# Antibody Fv variants against a Paenibacillus WYL domain-containing protein

Target, from a Paenibacillus WYL domain-containing protein: MERYIGHIIEVIYLDIDNKTKQRRIEVLMVENGLVKAFCHQRQALRMIRIENILAVKQVSVSSRVS

Starting Fv, numbered sequentially along each chain: VH: QVQLVQSGAEVKKPGSSVKVSCKASGYTSDRNAVSWVRQAPGQGLEYLGYIIPYVDYTNYNEKFKGRVTITADKSTSTAYMELSSLRSEDTAVYYCARIIEDKKRDTEREVWGQGTMVTVSS VL: DVVMTQSPLSLPVTLGQPASISCRSSQSLLLGNGETSLNWFQQRPGQSPRRLIYKMSTRESGVPDRFSGSGSGTDFTLKISRVEAEDVGVYYCMQHLGSERTFGQGTKLEIK

Predicted complex (target, then binder):
Amino acid sequence: MERYIGHIIEVIYLDIDNKTKQRRIEVLMVENGLVKAFCHQRQALRMIRIENILAVKQVSVSSRVS
Amino acid sequence: QVQLVQSGAEVKKPGSSVKVSCKASGYTSDRNAVSWVRQAPGQGLEYLGYIIPYVDYTNYNEKFKGRVTITADKSTSTAYMELSSLRSEDTAVYYCARIIEDKKRDTEREVWGQGTMVTVSS
Amino acid sequence: DVVMTQSPLSLPVTLGQPASISCRSSQSLLLGNGETSLNWFQQRPGQSPRRLIYKMSTRESGVPDRFSGSGSGTDFTLKISRVEAEDVGVYYCMQHLGSERTFGQGTKLEIK
């Protein structure tokens, strides 16, 4: 997951209600088994446990690194 | 019901700096970005940048990188935008905006501040 | 950079008639989950902007159903089925694919 820091990816994951979600996110940080991901669509930070990530699909568009 | 209340109008000299505040009244989440947008008189909207207060992550429009600084104080639910090295073309109304989410309904709404007029003149 | 181009820039409309505003992006705004990263805003004279439509076609709560959004990955339309006097103002599209956010130039809607 660390290799995706600063990239926009599509992820399929289990949310806190054990529901499968598919989201396009920017990976801001990976620490303590947790991905801090920013959803530009919602302008909201999401916290995703790595163990709950089911699939990753990298998209062609990279986010701008600040 | 959330309102974003911005600081009052300012008149500034070229070369100085301005800092505009944006305070949320009511509940907001530090995990939602606070965005800043400006509008010069008679002109369209121009994006400046945003902050995600929970992680203190900022992102700026390249046009303003080096001149704009966006910060947040989570304890007061207030975001700040500071623009330095002011020029006459920085004369504009400055807005903050924020998403309010309803995660249970998977819905959202966007709230805007009332705007802060910044006039840069000698 | 993603360029957003609106047309027309000025739109005089007769009360009660439909209005249509176009927006075109230089890149596809379509996401892998089928959502589209395109918002529409209204700014009435002397007021702050107000979001009308997000995800290309989802109306924000409290927005009248006479407003609708549609489009493809690069060509978008905001429609007003019957223009009312309160609809006077400037309309902007905006893209938000990633960290960059860009607005169209705006379309000024007036009653003729």

All structures and binding effects described here are computed predictions, not measurements.

Step 1. Glutamine in place of light-chain Leu30 left the predicted interaction with the target unchanged. Neither residue made a lasting target contact from this CDR-L1 position, and the starting design remained the current lead.

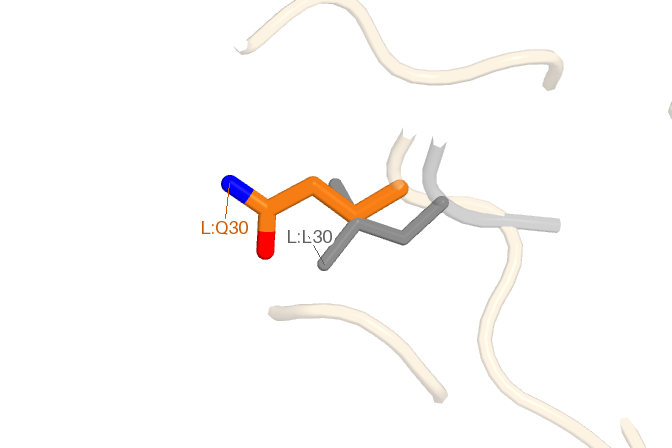
Glutamine (orange) in place of light-chain Leu30 (gray), with no target residue (blue in close-ups) near enough to draw. Each close-up shows one of several predicted models, with close polar atoms joined by dashes; some don't hold up in repeat predictions, and the text doesn't count them.

Step 2. The variant with threonine in place of light-chain Gly98 matched the current lead in modelled binding. The glycine backbone in CDR-L3 had hydrogen-bonded to target His40, whereas threonine rested against target Ile8. The new packing may have offset the lost bond.

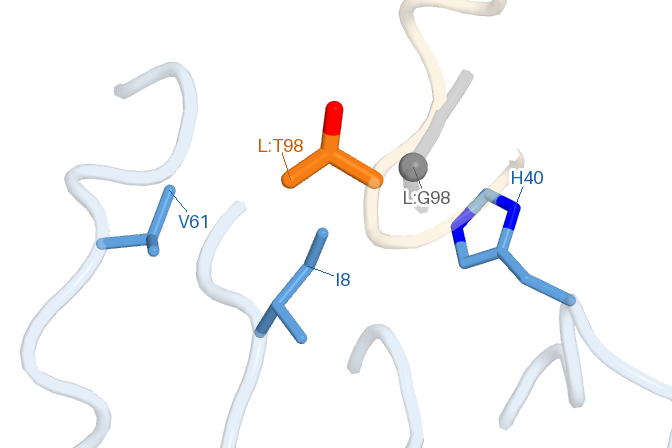
Threonine in place of light-chain Gly98, with target Ile8, His40 and Val61.

Step 3. When the binder took on isoleucine in place of light-chain Gly98, its predicted engagement was preserved. Isoleucine gave up the backbone hydrogen bond and only grazed target Ile8 and His40. Elsewhere, heavy-chain Val55 gained packing against target Met29, as did light-chain Leu97 against target Arg24. Position 98 thus accepted branched side chains without apparent benefit, and glycine stayed.

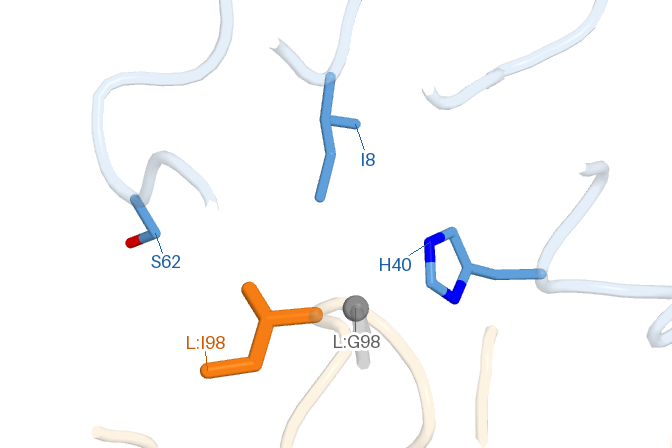
Isoleucine in place of light-chain Gly98, with target Ile8, His40 and Ser62.

Step 4. With tyrosine in place of light-chain Ser37, computed binding fell below that of the current lead. This CDR-L1 serine had hydrogen-bonded to target Gln41. The variant could not be positioned reliably, so it is only an inference that the ring was too bulky for a site suited to a small hydroxyl side chain.

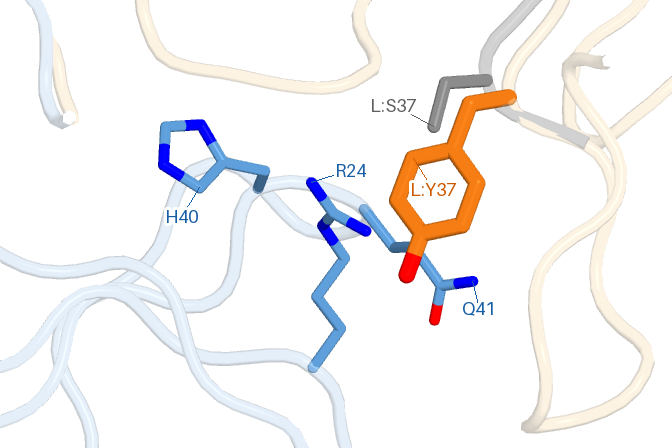
Tyrosine in place of light-chain Ser37, with target Arg24, His40 and Gln41.

Step 5. Aspartate in place of light-chain Ser99 kept predicted affinity about the same. The CDR-L3 serine had only brushed target Glu26, His40 and Arg64. Aspartate hydrogen-bonded to His40 and packed against it, but also brought a negative charge close to Glu26, which may have cancelled the gain.

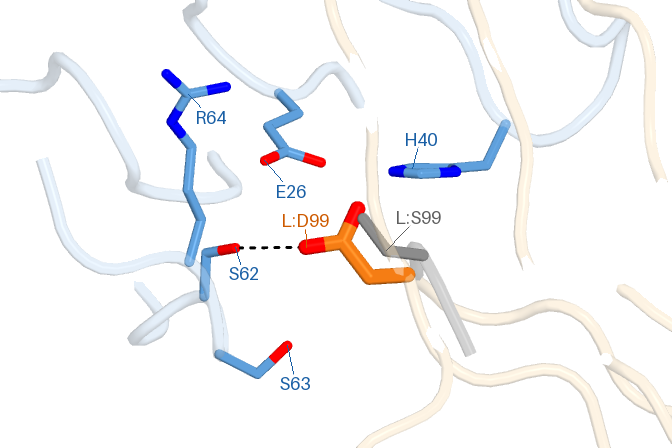
Aspartate in place of light-chain Ser99, with target Glu26, His40 and Arg64.

Step 6. Threonine in place of light-chain Leu31 made little difference to the modelled interaction. It kept the CDR-L1 leucine's packing against target Arg24 and added a hydrogen bond to target Gln41, while light-chain Leu97 also settled against Arg24. The contacts did not explain why these additions brought no advantage.

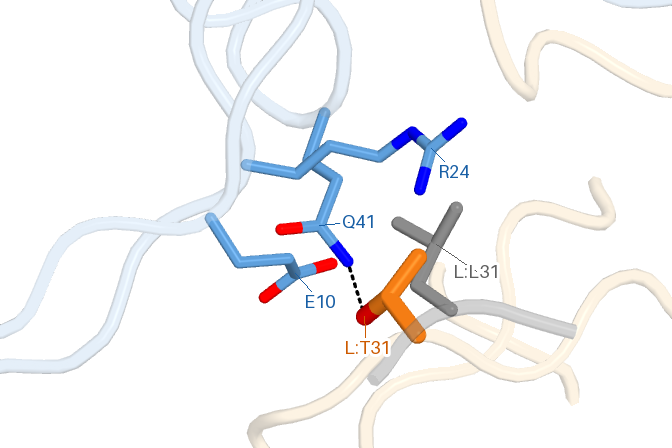
Threonine in place of light-chain Leu31, with target Glu10, Arg24 and Gln41.

Step 7. The variant with aspartate in place of heavy-chain Ala33 was predicted to bind far more weakly than the current lead. In CDR-H1, alanine had lain against target Phe38 and shared a backbone-to-backbone hydrogen bond with target Gln43. No dependable bound structure emerged for the variant. Burying a carboxylate against an aromatic ring was probably costly and may also have disturbed the backbone pairing.

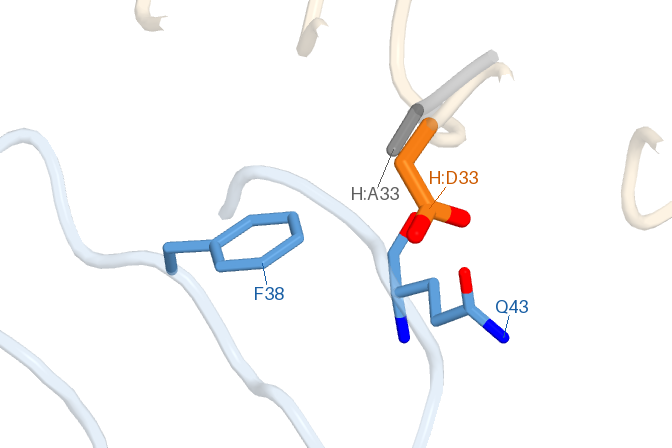
Aspartate in place of heavy-chain Ala33, superimposed on the earlier design's pose, with target Phe38 and Gln43.

Step 8. When the binder took on lysine in place of light-chain Gly32, its expected engagement was impaired. The glycine backbone had hydrogen-bonded to target Glu10, and the variant's placement was too uncertain to assign contacts. Although lysine could in principle pair with glutamate, this part of CDR-L1 may depend on the small size or backbone freedom of glycine.

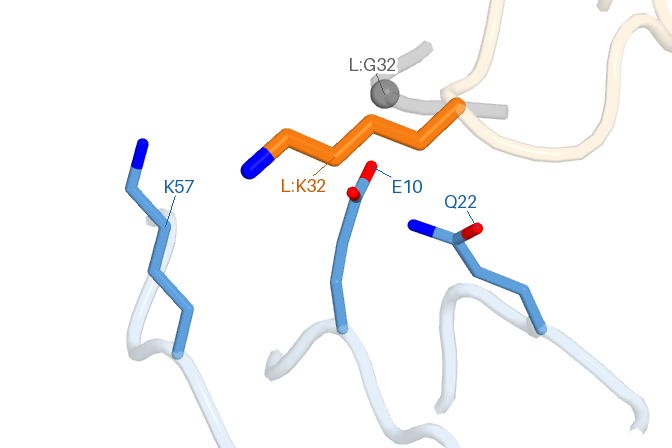
Lysine in place of light-chain Gly32, with target Glu10, Gln22 and Lys57.

Step 9. With valine in place of heavy-chain Ile52, computed binding moved neither up nor down. Both branched hydrophobic residues met target Phe38 from CDR-H2, suggesting that the shorter one sufficed for this contact. The starting design was still the current lead.

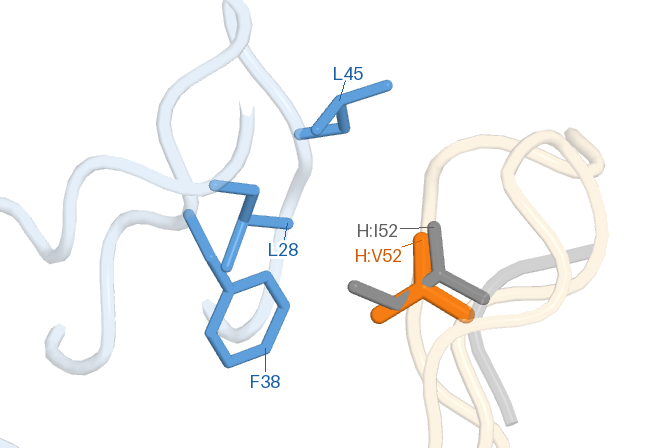
Valine in place of heavy-chain Ile52, with target Leu28, Phe38 and Leu45.

Step 10. Threonine in place of heavy-chain Glu108 raised predicted affinity, and the variant became the current lead. The CDR-H3 glutamate had formed a salt bridge with target Arg42, which threonine scarcely reached. However, light-chain Glu35 now paired with Arg42, and heavy-chain Asp106 gained a salt bridge to target Arg23. Heavy-chain Ser35 lost its hydrogen bond to target Gln43. Removing one carboxylate from an acidic cluster may have let the others pair more favorably with the target's arginines.

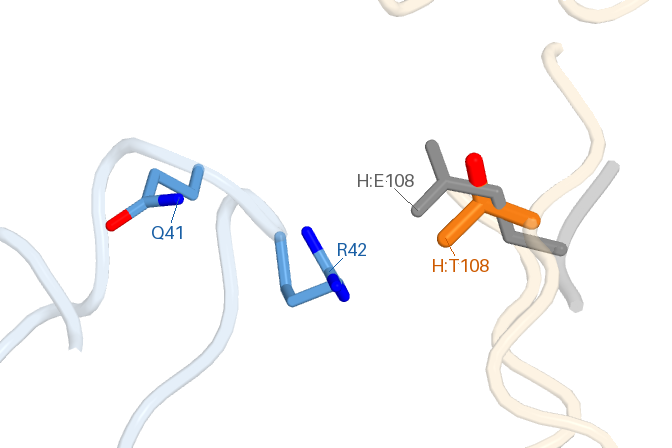
Threonine in place of heavy-chain Glu108, with target Gln41 and Arg42.

Step 11. Aspartate in place of light-chain Arg101 left the predicted interaction much as it was. This CDR-L3 arginine had hydrogen-bonded to target His40 and Gln43 at the start, but in the current lead it only skimmed them and target Phe38. Aspartate held no persistent contact, while heavy-chain Asn32 gained a hydrogen bond to the Gln43 backbone. The arginine's already marginal role may explain why charge reversal was tolerated. The mutation was not kept.

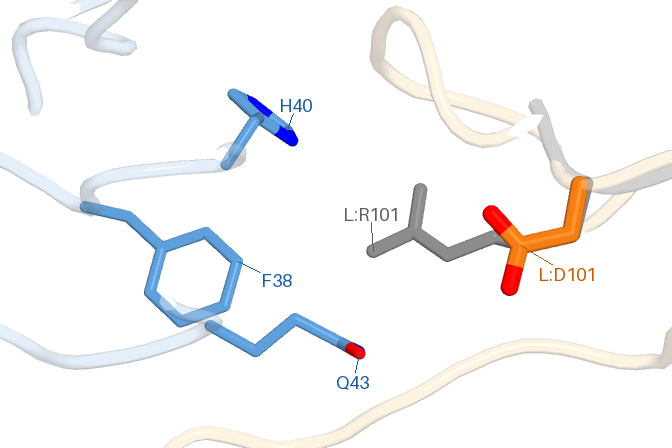
Aspartate in place of light-chain Arg101, with target Phe38, His40 and Gln43.

Step 12. The variant with histidine in place of light-chain Leu31 was about equal to the current lead in modelled binding. Like leucine, histidine packed against target Arg24 and Gln41, and it added a hydrogen bond to Arg24. Heavy-chain Arg31 gained packing with target Met47, while heavy-chain Tyr57 lost packing with target Glu26. These changes appeared to balance, and leucine stayed.

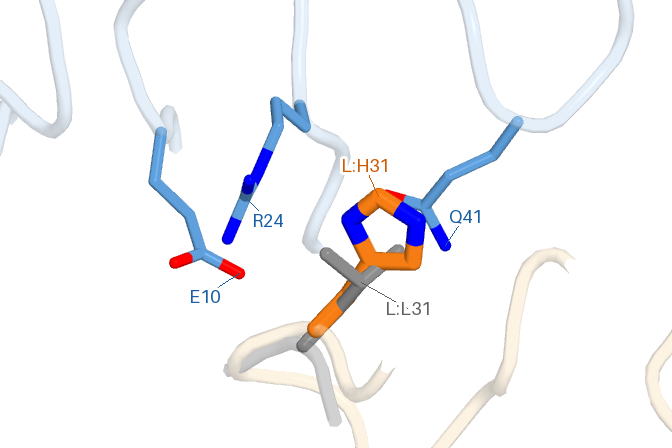
Histidine in place of light-chain Leu31, with target Glu10, Arg24 and Gln41.

Step 13. When the binder took on lysine in place of light-chain Leu31, its predicted engagement was impaired. Lysine still lay against target Arg24 but exchanged packing on target Gln41 for a hydrogen bond. Heavy-chain Ser35 and Glu110 gained hydrogen bonds to target Gln43, and heavy-chain Tyr50 met target His40. Against this, heavy-chain Arg31 and Tyr57 lost packing with target Leu45 and Glu26, respectively, and light-chain His96 lost its bond to the His40 backbone. Since leucine, threonine and histidine were all tolerated, a full positive charge beside Arg24 was a plausible cause.

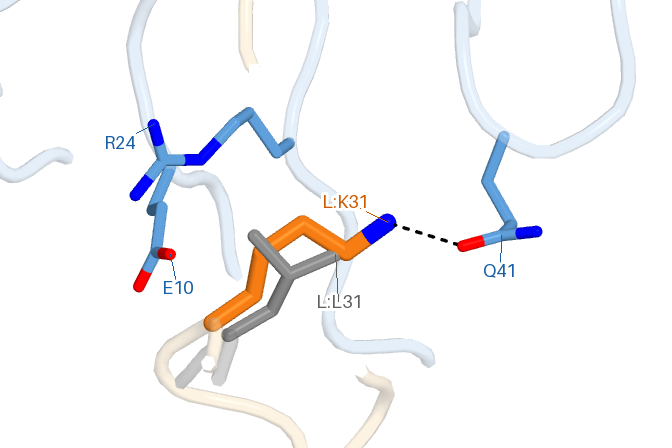
Lysine in place of light-chain Leu31, with target Glu10, Arg24 and Gln41.

Step 14. With isoleucine in place of heavy-chain Val55, computed binding moved upward, and the mutation joined heavy-chain Thr108 in the current lead. Both residues contacted target Leu45 from CDR-H2. Heavy-chain Ile52 now packed there too, heavy-chain Tyr50 met target His40, and heavy-chain Ser35 regained its hydrogen bond to target Gln43. Heavy-chain Arg31 lost its packing against Leu45, and heavy-chain Tyr57 lost both packing and a hydrogen bond with target Glu26. The extra carbon may have tightened the hydrophobic cluster around Leu45 enough to outweigh those losses.

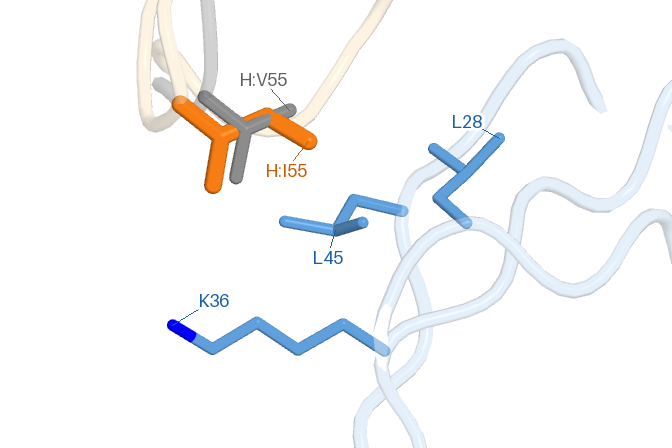
Isoleucine in place of heavy-chain Val55, with target Leu28, Lys36 and Leu45.

Step 15. Asparagine in place of light-chain His96 raised predicted affinity and was carried into the current lead. Asparagine preserved the hydrogen bond from CDR-L3 to the backbone of target His40, and replaced histidine's packing against target Gln41 with a backbone hydrogen bond. Light-chain Leu97 also gained a backbone bond to Gln41 as light-chain Thr36 lost its own, and light-chain Arg101 settled against target Gln43. The smaller amide may have allowed a closer fit to this target loop.

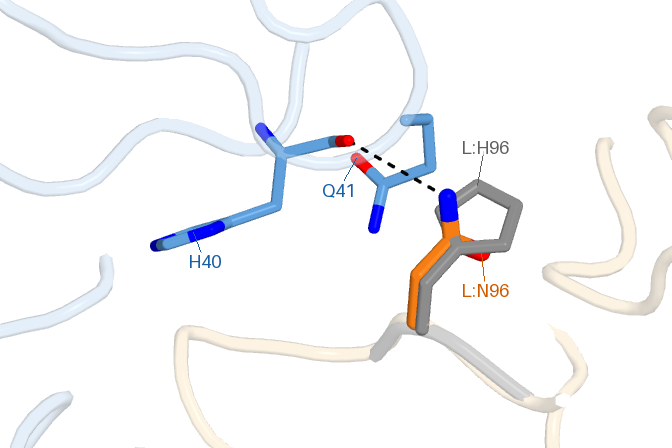
Asparagine in place of light-chain His96, with target His40 and Gln41.

Step 16. Valine in place of heavy-chain Thr28 had no clear effect on the modelled interaction. Neither residue engaged the target consistently from this CDR-H1 position, so trading a hydroxyl for a methyl group probably mattered little. Threonine was retained.

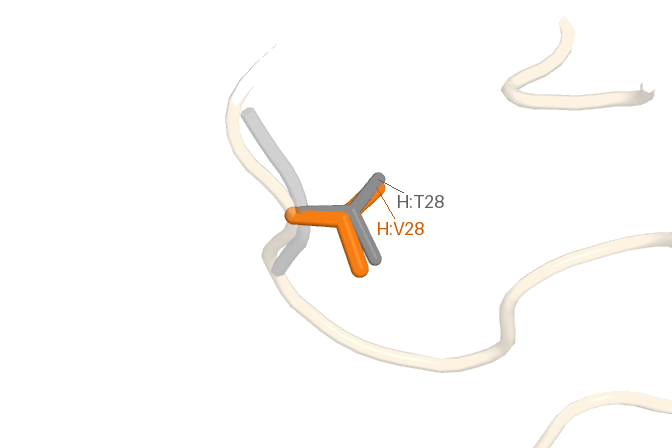
Valine in place of heavy-chain Thr28, with no target residue near enough to draw.

Step 17. The variant with serine in place of heavy-chain Thr58 was comparable to the current lead in predicted binding. This CDR-H2 position lacked a stable target contact before and after the mutation, which was not adopted.

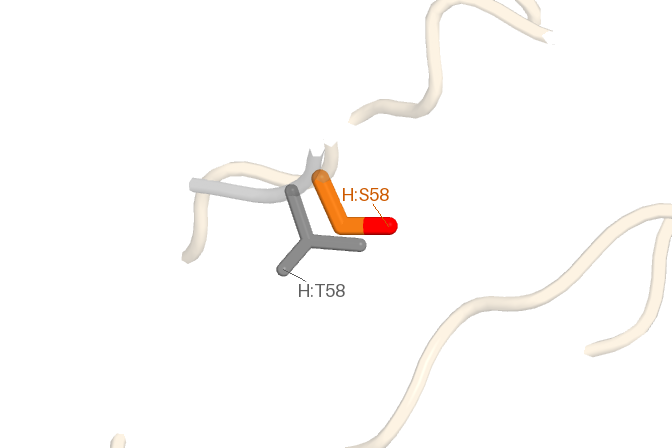
Serine in place of heavy-chain Thr58, with no target residue near enough to draw.

The best design overall combined heavy-chain Thr108 and Ile55 with light-chain Asn96. Its interface was modelled with confidence, and its predicted binding was far better than that of the starting Fv.

Final sequence: VH: QVQLVQSGAEVKKPGSSVKVSCKASGYTSDRNAVSWVRQAPGQGLEYLGYIIPYIDYTNYNEKFKGRVTITADKSTSTAYMELSSLRSEDTAVYYCARIIEDKKRDTTREVWGQGTMVTVSS VL: DVVMTQSPLSLPVTLGQPASISCRSSQSLLLGNGETSLNWFQQRPGQSPRRLIYKMSTRESGVPDRFSGSGSGTDFTLKISRVEAEDVGVYYCMQNLGSERTFGQGTKLEIK

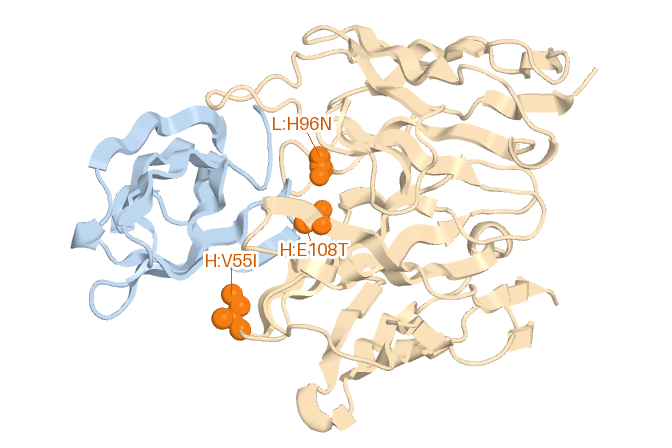
The final complex, with the target in pale blue, the binder in pale orange and the side chains that differ from the start as orange spheres.

Against this target, the predictions favored nonpolar cover for target Phe38, Leu45 and Leu28. This came from a small heavy-chain Ala33, aromatic heavy-chain Tyr50, Tyr54 and Tyr57, and branched residues at heavy-chain positions 52 and 55, with isoleucine preferred at 55. Around target His40, Gln41 and Gln43, they favored backbone hydrogen bonds and compact polar side chains, notably light-chain Ser37 and Asn96. Target Arg23, Arg42 and Arg46 were met by acidic heavy-chain Asp106, light-chain Glu35 and heavy-chain Glu101, although neutral threonine outperformed glutamate at heavy-chain position 108. Near target Glu10, Gln22 and Arg24, the preference was for light-chain Gly32 preceded by an uncharged residue. The predictions argued most strongly against aspartate at heavy-chain position 33, and also against a bulky ring at light-chain position 37 and lysine at light-chain position 31 or 32.